# A nanobody against holo-[acyl-carrier-protein] synthase

An arginine stood out at this site on holo-[acyl-carrier-protein] synthase, offering both a positive charge and a long aliphatic stem beside a cluster of phenylalanines. The binder facing it was a nanobody of 123 residues.

Target sequence: MAIGVDIEDIERFKGKSEDFFNRVFTDLELEYCFKYSKPESHLAARFCAKEAVVKALTALDIENVSYKDIEVFHNEKHCPQIRILKPIDKNIIFQLSLSHDRTKAIAFVTAQEQ

Starting binder sequence: QLQLQESGPGLVKPSETLSLTCTVSGGSIIAPRKSYGWIRQPPGKGLEWIGHIDPMLDTYYNPSLENRVTISVDTSKNQFSLKLSSVTAADTAVYYCARGYSEGETGLLPDYRGQGTLVTVSS

In silico complex, binder last:
Amino acid sequence: MAIGVDIEDIERFKGKSEDFFNRVFTDLELEYCFKYSKPESHLAARFCAKEAVVKALTALDIENVSYKDIEVFHNEKHCPQIRILKPIDKNIIFQLSLSHDRTKAIAFVTAQEQ
Amino acid sequence: QLQLQESGPGLVKPSETLSLTCTVSGGSIIAPRKSYGWIRQPPGKGLEWIGHIDPMLDTYYNPSLENRVTISVDTSKNQFSLKLSSVTAADTAVYYCARGYSEGETGLLPDYRGQGTLVTVSS
């Protein structure tokens, strides 16, 4: 089992260009985040999730996964989950937890190879 | 295959601005955990970190140069640039663009480097 964690200042996501958002986040993620009046905390949390996933995958010797290859979505119980949108050589089960306060977002990821 | 290619003038007059571009192929400049930046080697000296851009496009500069340096990115062309203003003979060096892991304001730990381009500051 591998883990990844990432923490980011929410303020870093103010003033980013549309091009930056489109290169980092999937359309599903952007649609979700921009339903909120303050999307920055949700964007930061998803960025943290993507960073945490890459850290966990690196520990499993899995490389070349881009930000848009990693999608954070919610299941029918409104729990955040990870899916990888490109083929990878190993079957991996992810678990994800997100949190934020007024200034920072954090994501914790476990990656278990089957 | 990641490739980094420096381009720009090899000769710059004192007090003018040194301007270089790095073209990145085989990888995106917006990529998880990878930062892109500039290092240089003056004649007879070791490598000196100039600055870099992290995956969020935030910039980090060597404090000794930060008043004179600007690093920018053109994501549509997958390119990033260096501008170093008010150059003197001390800025003569081989300049390399590089990819690596950000150490924030303390530097860049490179894992890929271009071939380098000599920039001479001379009247």

Structures and outcomes alike were computed, with the effect of each edit inferred from a predicted complex rather than measured. Numbering is sequential along each chain and follows no antibody scheme.

In the starting model, the binder's CDR2 loop met that arginine, R12. Binder D54 and D58 formed salt bridges with it, and D58 also paired with target K16. Between them, binder P55 rested on target Y67, M56 lay against target R12, F13 and F47, and L57 touched target F20. From CDR1, I30 met target R23 and Y67, P32 met target V54, S66 and Y67, and R33 lay along target V54 and K55. Framework T75 touched target R23 and hydrogen-bonded to target D19. Each new design was made by editing the best design so far.

## CDR2 at the arginine and phenylalanines

M56V, in the middle of CDR2, was predicted to have a neutral influence on binding, and the starting design was kept. Like methionine, valine touched target R12, F13 and F47 and made a backbone hydrogen bond to target K16. A short aliphatic side chain apparently sufficed here.

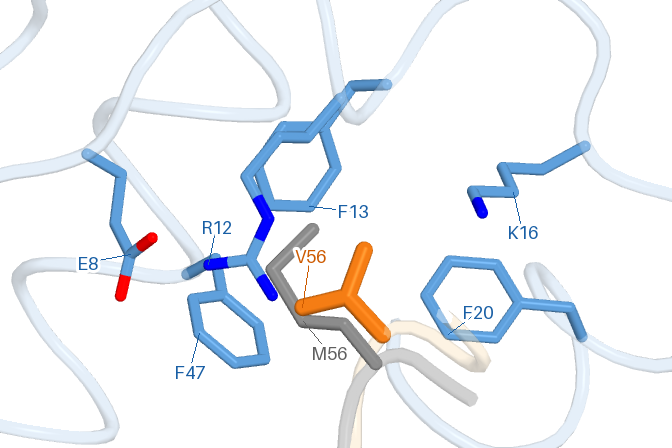
M56V near target R12, F13, K16 and F47, with the old side chain in gray, the new one in orange and target residues in blue. These views use one predicted model apiece and draw its polar contacts as dashes; the text goes by what most predictions agree on, which may be fewer bonds.

D54W rendered the binder far less potent in the prediction. Aspartate had formed a salt bridge with target R12, whereas the tryptophan design could not be placed reliably on the target. Either the lost charge or the added bulk could have been responsible.

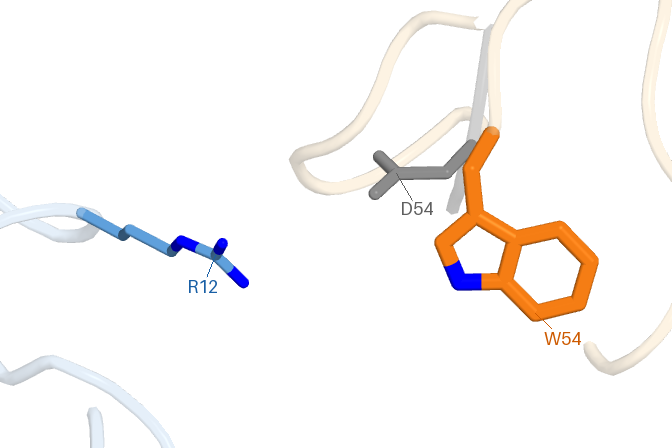
D54W beside target R12.

After M56F in CDR2 and G107L in CDR3, the binder was expected to hold the target more loosely than the best design so far. Phenylalanine kept methionine's contacts and also reached target E8, while binder S28 and N78 gained hydrogen bonds to target R23. Position 107 made no lasting contact as either residue. The added contacts did not make a better design, though this pair alone could not show which edit was costly.

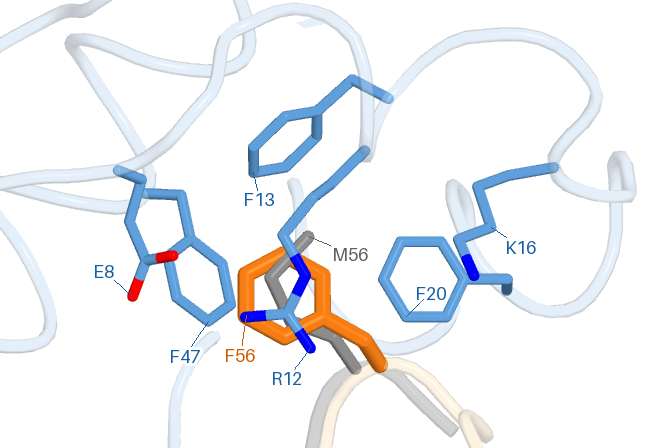
M56F among target E8, R12, F13 and F47.

The P55H variant was predicted to bind less tightly than the best design so far. Proline had rested on target Y67; histidine met target F47 instead, and binder T75 gained a hydrogen bond to target R23. These gains probably did not repay the loss of proline's fit against the tyrosine, or of its restraint on the CDR2 backbone.

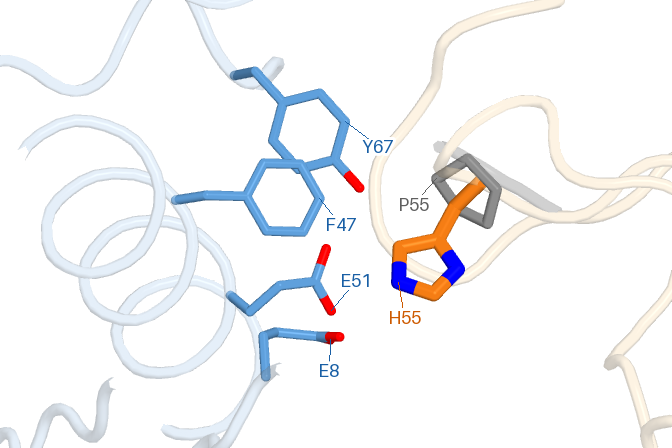
P55H with target F47, E51 and Y67.

M56F on its own strongly disfavored binding in the model. The ring again kept the old contacts and added target E8, so its rigid bulk may have suited the space poorly. The loss was larger than when G107L accompanied it, suggesting that the CDR3 edit had softened the penalty in a way the contacts did not explain.

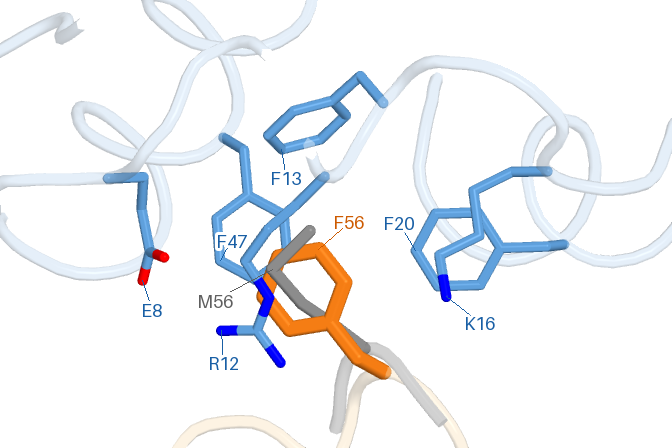
M56F with target E8, R12, F13, F20 and F47.

## CDR1 and CDR2 along the target's helices

I30T in CDR1 with D58S in CDR2 made the binder far less potent by prediction, and no dependable arrangement of the complex emerged. Isoleucine had offered a nonpolar surface to target R23 and Y67, and aspartate had paired with target R12 and K16. Small, neutral, polar residues could be expected to serve neither role well, but the two effects were not separated.

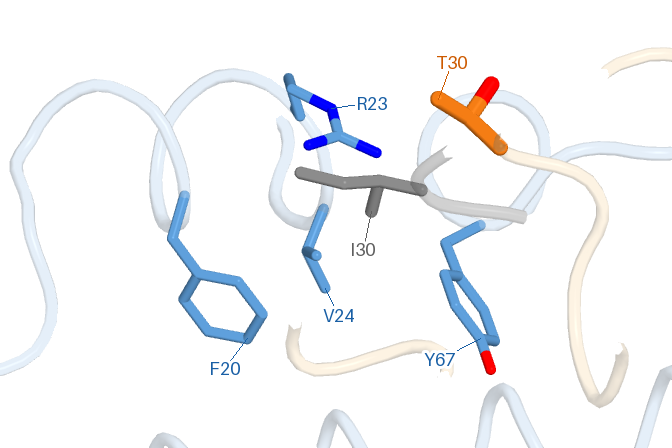
I30T near target F20, R23, V24 and Y67.

After P32V in CDR1 and P55T in CDR2, the modelled hold on the target was much looser than that of the best design so far. Valine preserved the contacts with target V54, S66 and Y67. Threonine, replacing a proline seated on target Y67, only grazed that residue and target F20, F47 and E51. Binder R33 also came away from target V54 and K55. Removing both prolines may have relaxed the loop shapes that positioned these side chains.

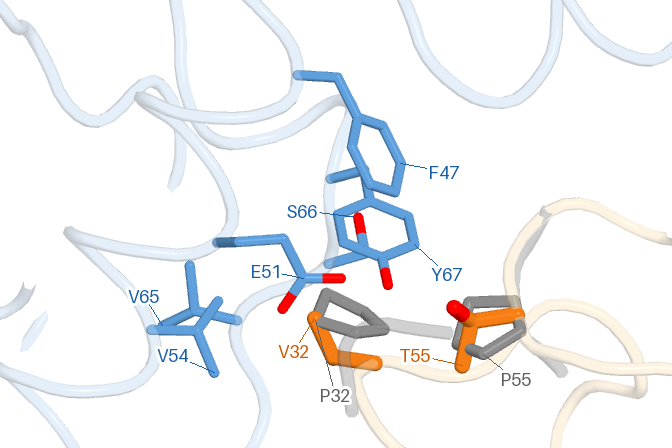
P32V and P55T with target F47, E51, V54, S66 and Y67.

The design carrying P55W and M56W was expected to bind far less tightly than the best design so far. The original residues had fitted against target Y67 and the patch around target F13 and F47, but with the tryptophans the binder found no convincing position. Adjacent indole rings were plausibly more than this surface could accommodate.

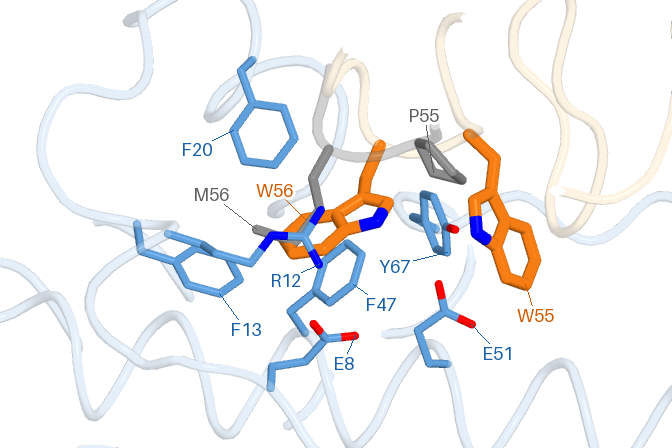
P55W and M56W with target R12, F13, F47 and Y67.

R33I in CDR1 together with P55Y in CDR2 was computed to disfavor binding. Isoleucine retained arginine's contact with target V54 but not with K55. Tyrosine left target Y67, lay against target F47 and E51 and hydrogen-bonded to target E8, while binder T75 gained a hydrogen bond to target R23. As with histidine, a larger ring at position 55 found new partners at the expense of the old one, although R33I may have shared the cost.

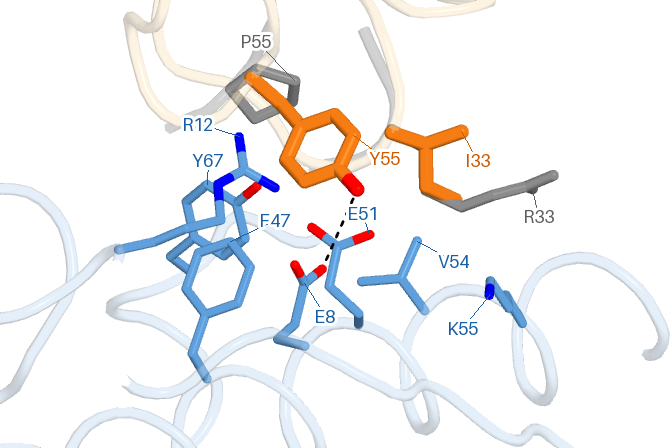
R33I and P55Y with target E8, F47, E51, V54, K55 and Y67.

M56Y lowered the binder's predicted potency. Tyrosine kept methionine's contacts and both touched and hydrogen-bonded to target E8. Elsewhere, binder S28 and N78 bonded to target R23, and binder I30 reached target F20. A hydroxyl suits a neighboring carboxylate, which might explain why tyrosine cost less than phenylalanine alone, but neither ring matched methionine.

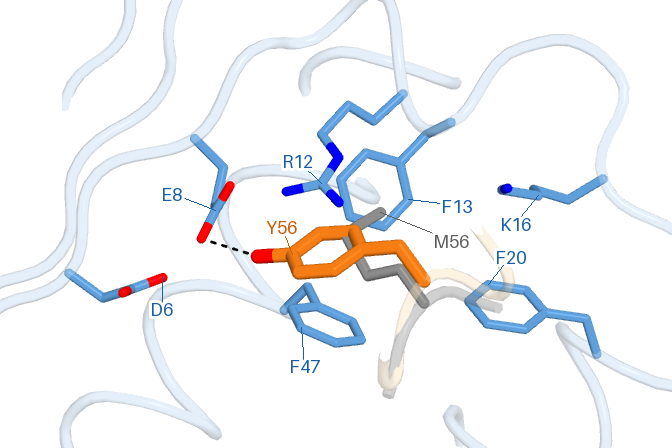
M56Y among target E8, R12, F13 and F47.

After R33H in CDR1 and L57F in CDR2, the binder was predicted to grip more loosely than the best design so far. Histidine kept target V54 and K55 and added contact with target E51, including hydrogen bonds. Phenylalanine, however, lost leucine's contact with target F20 and found no stable replacement. Binder T75 also switched its hydrogen bond from target D19 to R23. Leaving F20 was a plausible cause of the decline, but it was not isolated.

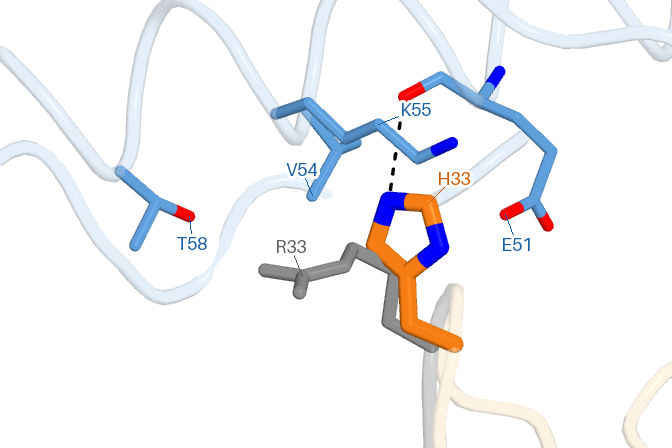
R33H beside target E51, V54, K55 and T58.

The A31V variant, edited in CDR1, was expected to bind more tightly, and it became the best design so far. Alanine and valine both only brushed target Y67, so the contacts did not explain the gain. A beta-branched residue restricts the backbone, and valine may have steadied the loop between binder I30 and P32.

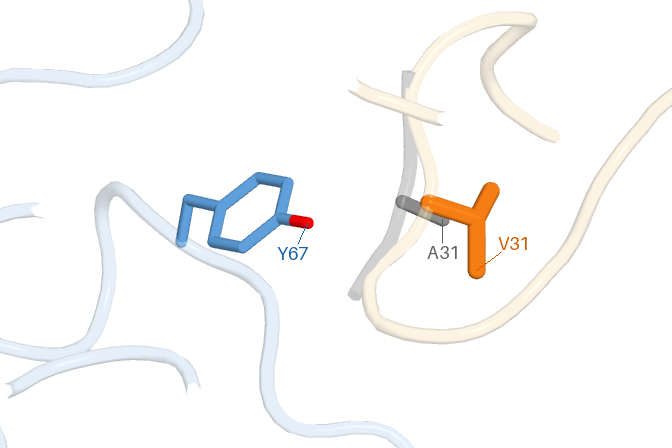
A31V beside target Y67.

## CDR2 and the outlying CDR3

M56I in CDR2 with Y101R in CDR3 favored binding in the prediction, and both were carried forward alongside A31V. Isoleucine kept the contacts with target R12, F13 and F47 and the backbone hydrogen bond to target K16, while binder S28 gained a hydrogen bond to target R23. Position 101 had no persistent contact before or after. Isoleucine might supply a similar nonpolar surface with less flexibility than methionine, but neither edit could be credited alone.

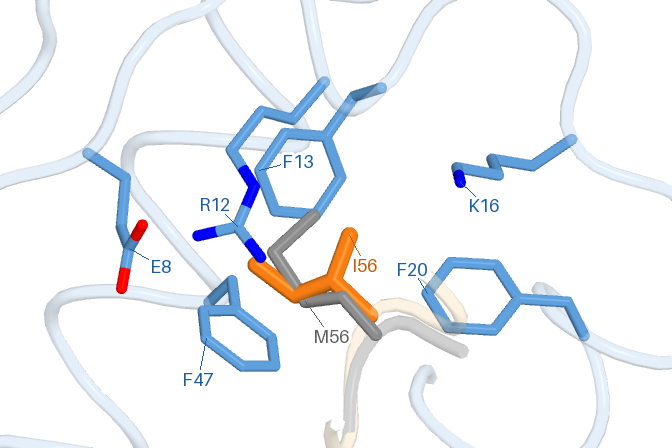
M56I with target R12, F13, K16 and F47.

I56L with D58Q, both in CDR2, left the binder less potent in the model. Leucine retained isoleucine's contacts and extended to target E8 and F20. Glutamine gave up aspartate's salt bridges with target R12 and K16 and merely skimmed R12. Losing a negative charge beside these basic residues seemed the likelier cost, though leucine's different shape could also have mattered.

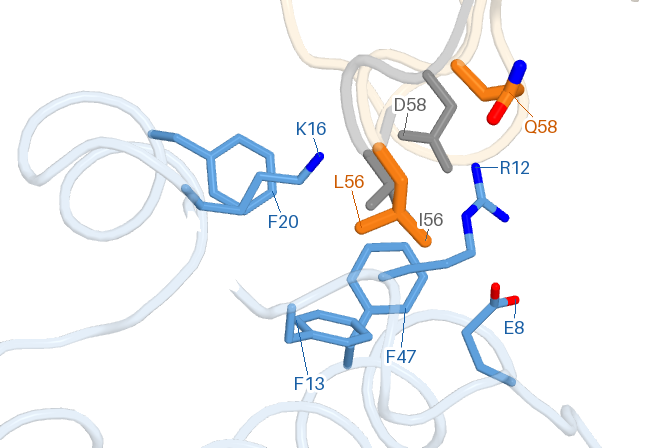
I56L and D58Q with target E8, R12, F13, K16, F20 and F47.

After T59P in CDR2 and E103P in CDR3, the binder was predicted to hold the target more tightly than the best design so far, and both edits were kept. Neither position touched the target consistently before or after, so direct contacts offered no explanation. One or both prolines may have helped by limiting loop motion.

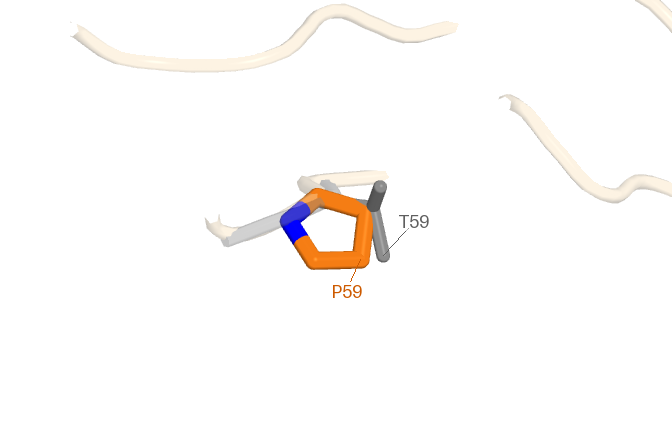
T59P, with no target residue close enough to be drawn.

The design with P55N and I56Y in CDR2 was expected to bind much less tightly than the best design so far. Asparagine replaced proline's packing against target Y67 with hydrogen bonds to target E51 and Y67. Tyrosine kept isoleucine's contacts and again bonded to target E8. Meanwhile, binder S28 lost its bond to target R23, and binder R33 lost touch with target K55. Polar groups must shed water to pair at an interface, so the new bonds may have returned too little to offset a poorer fit.

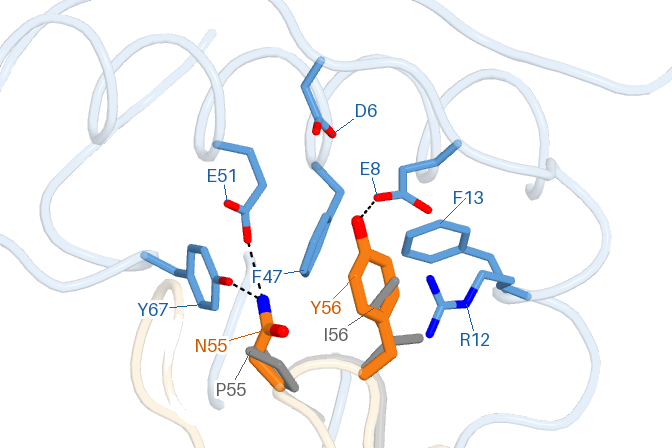
P55N and I56Y with target E8, R12, F13, F47, E51 and Y67.

I56F alone was computed to disfavor binding strongly. Phenylalanine preserved isoleucine's contacts and also pressed against target K16, but a hydrogen bond from binder Y60 to target R12, present in the best design so far, disappeared. This time the ring made no contact with target E8. Bulk and shape therefore seemed a better general explanation for the aromatic penalty than an encounter with that glutamate.

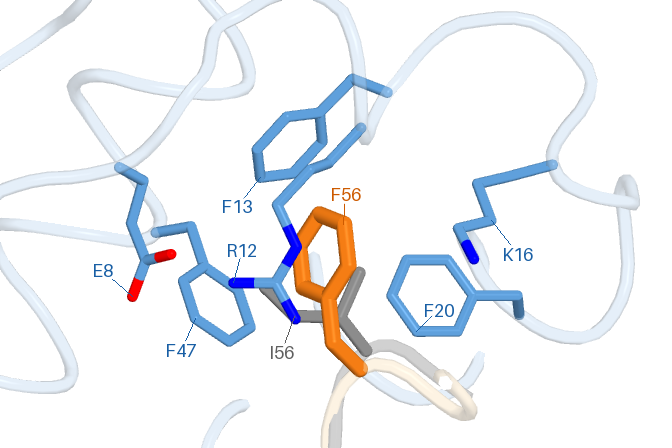
I56F among target R12, F13, K16 and F47.

## The flanks of the contact loops

R33Y in CDR1 with L57G in CDR2 reduced the binder's predicted potency. Tyrosine kept target V54 and K55, reached target T58 and made a backbone hydrogen bond to target E51. Glycine lost leucine's contact with target F20, and binder I30 came away from F20 as well. The bond from binder S28 to target R23 and the salt bridge from binder D58 to target K16 also vanished. A more flexible CDR2 might have spread the disturbance, although the edits were not tested separately.

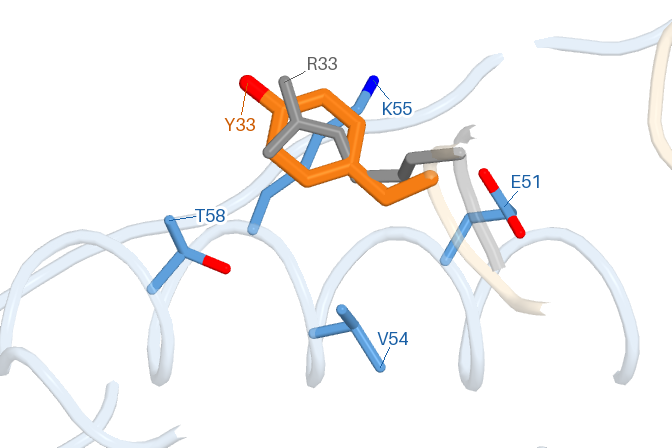
R33Y beside target E51, V54, K55 and T58.

After L57Y and Y60I in CDR2, the binder was expected to hold on far more loosely than the best design so far. Tyrosine at 57 still met target F20, which binder I56 now touched and binder I30 no longer did. Isoleucine at 60 could not replace the hydrogen bond to target R12 and made no lasting contact. Binder S28 and N78 also lost their bonds to target R23. Weaker polar pairing around both arginines may have accounted for the drop, with each edit's share unknown.

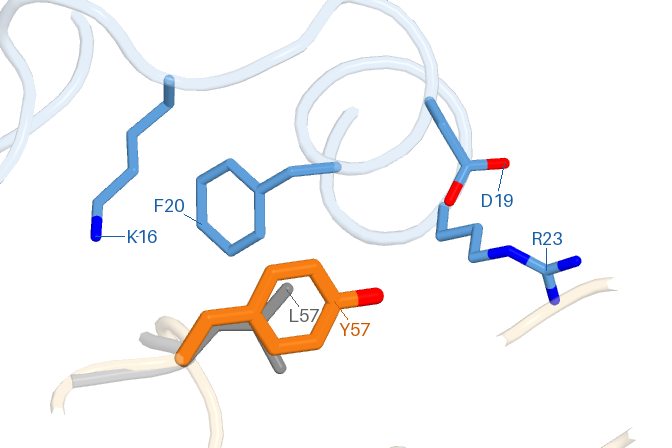
L57Y near target K16, D19, F20 and R23.

## The whole interface

The best design overall carried A31V, M56I, T59P, Y101R and E103P. It was predicted to bind far better than the starting design, and its interface was modelled with confidence.

Final binder sequence: QLQLQESGPGLVKPSETLSLTCTVSGGSIIVPRKSYGWIRQPPGKGLEWIGHIDPILDPYYNPSLENRVTISVDTSKNQFSLKLSSVTAADTAVYYCARGRSPGETGLLPDYRGQGTLVTVSS

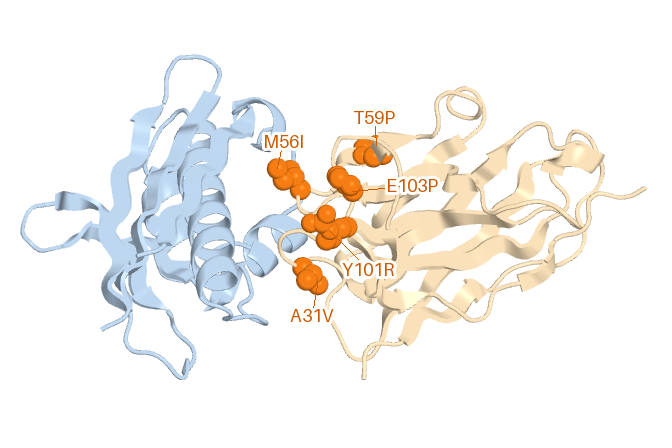
The final complex, with the target in pale blue, the binder in pale orange and side chains that differ from the start as orange spheres.

The predictions favored a binder that surrounded target R12 with complementary groups: aspartates at 54 and 58, the latter also reaching target K16, and a hydrogen-bonding tyrosine at 60. At binder position 56 they favored an aliphatic side chain against target R12, F13 and F47, with valine matching methionine and isoleucine present in the best design. Proline at 55, seated on target Y67, fared better than every design that replaced it.

Around this center, the favored design kept nonpolar I30, P32 and L57 against the surface formed by target F20, V54 and Y67, and the long side chain of R33 along target V54 and K55. Small polar residues at binder 28, 75 and 78 engaged target R23. These preferences were less certain, because the positions were edited only in pairs or not at all.

The predictions argued against aromatic rings at 55 or 56 and against designs that gave up the acidic or hydrogen-bonding partners of target R12, even where new contacts appeared. They favored preserving the central chemistry while adjusting loop positions that made little or no contact with the target.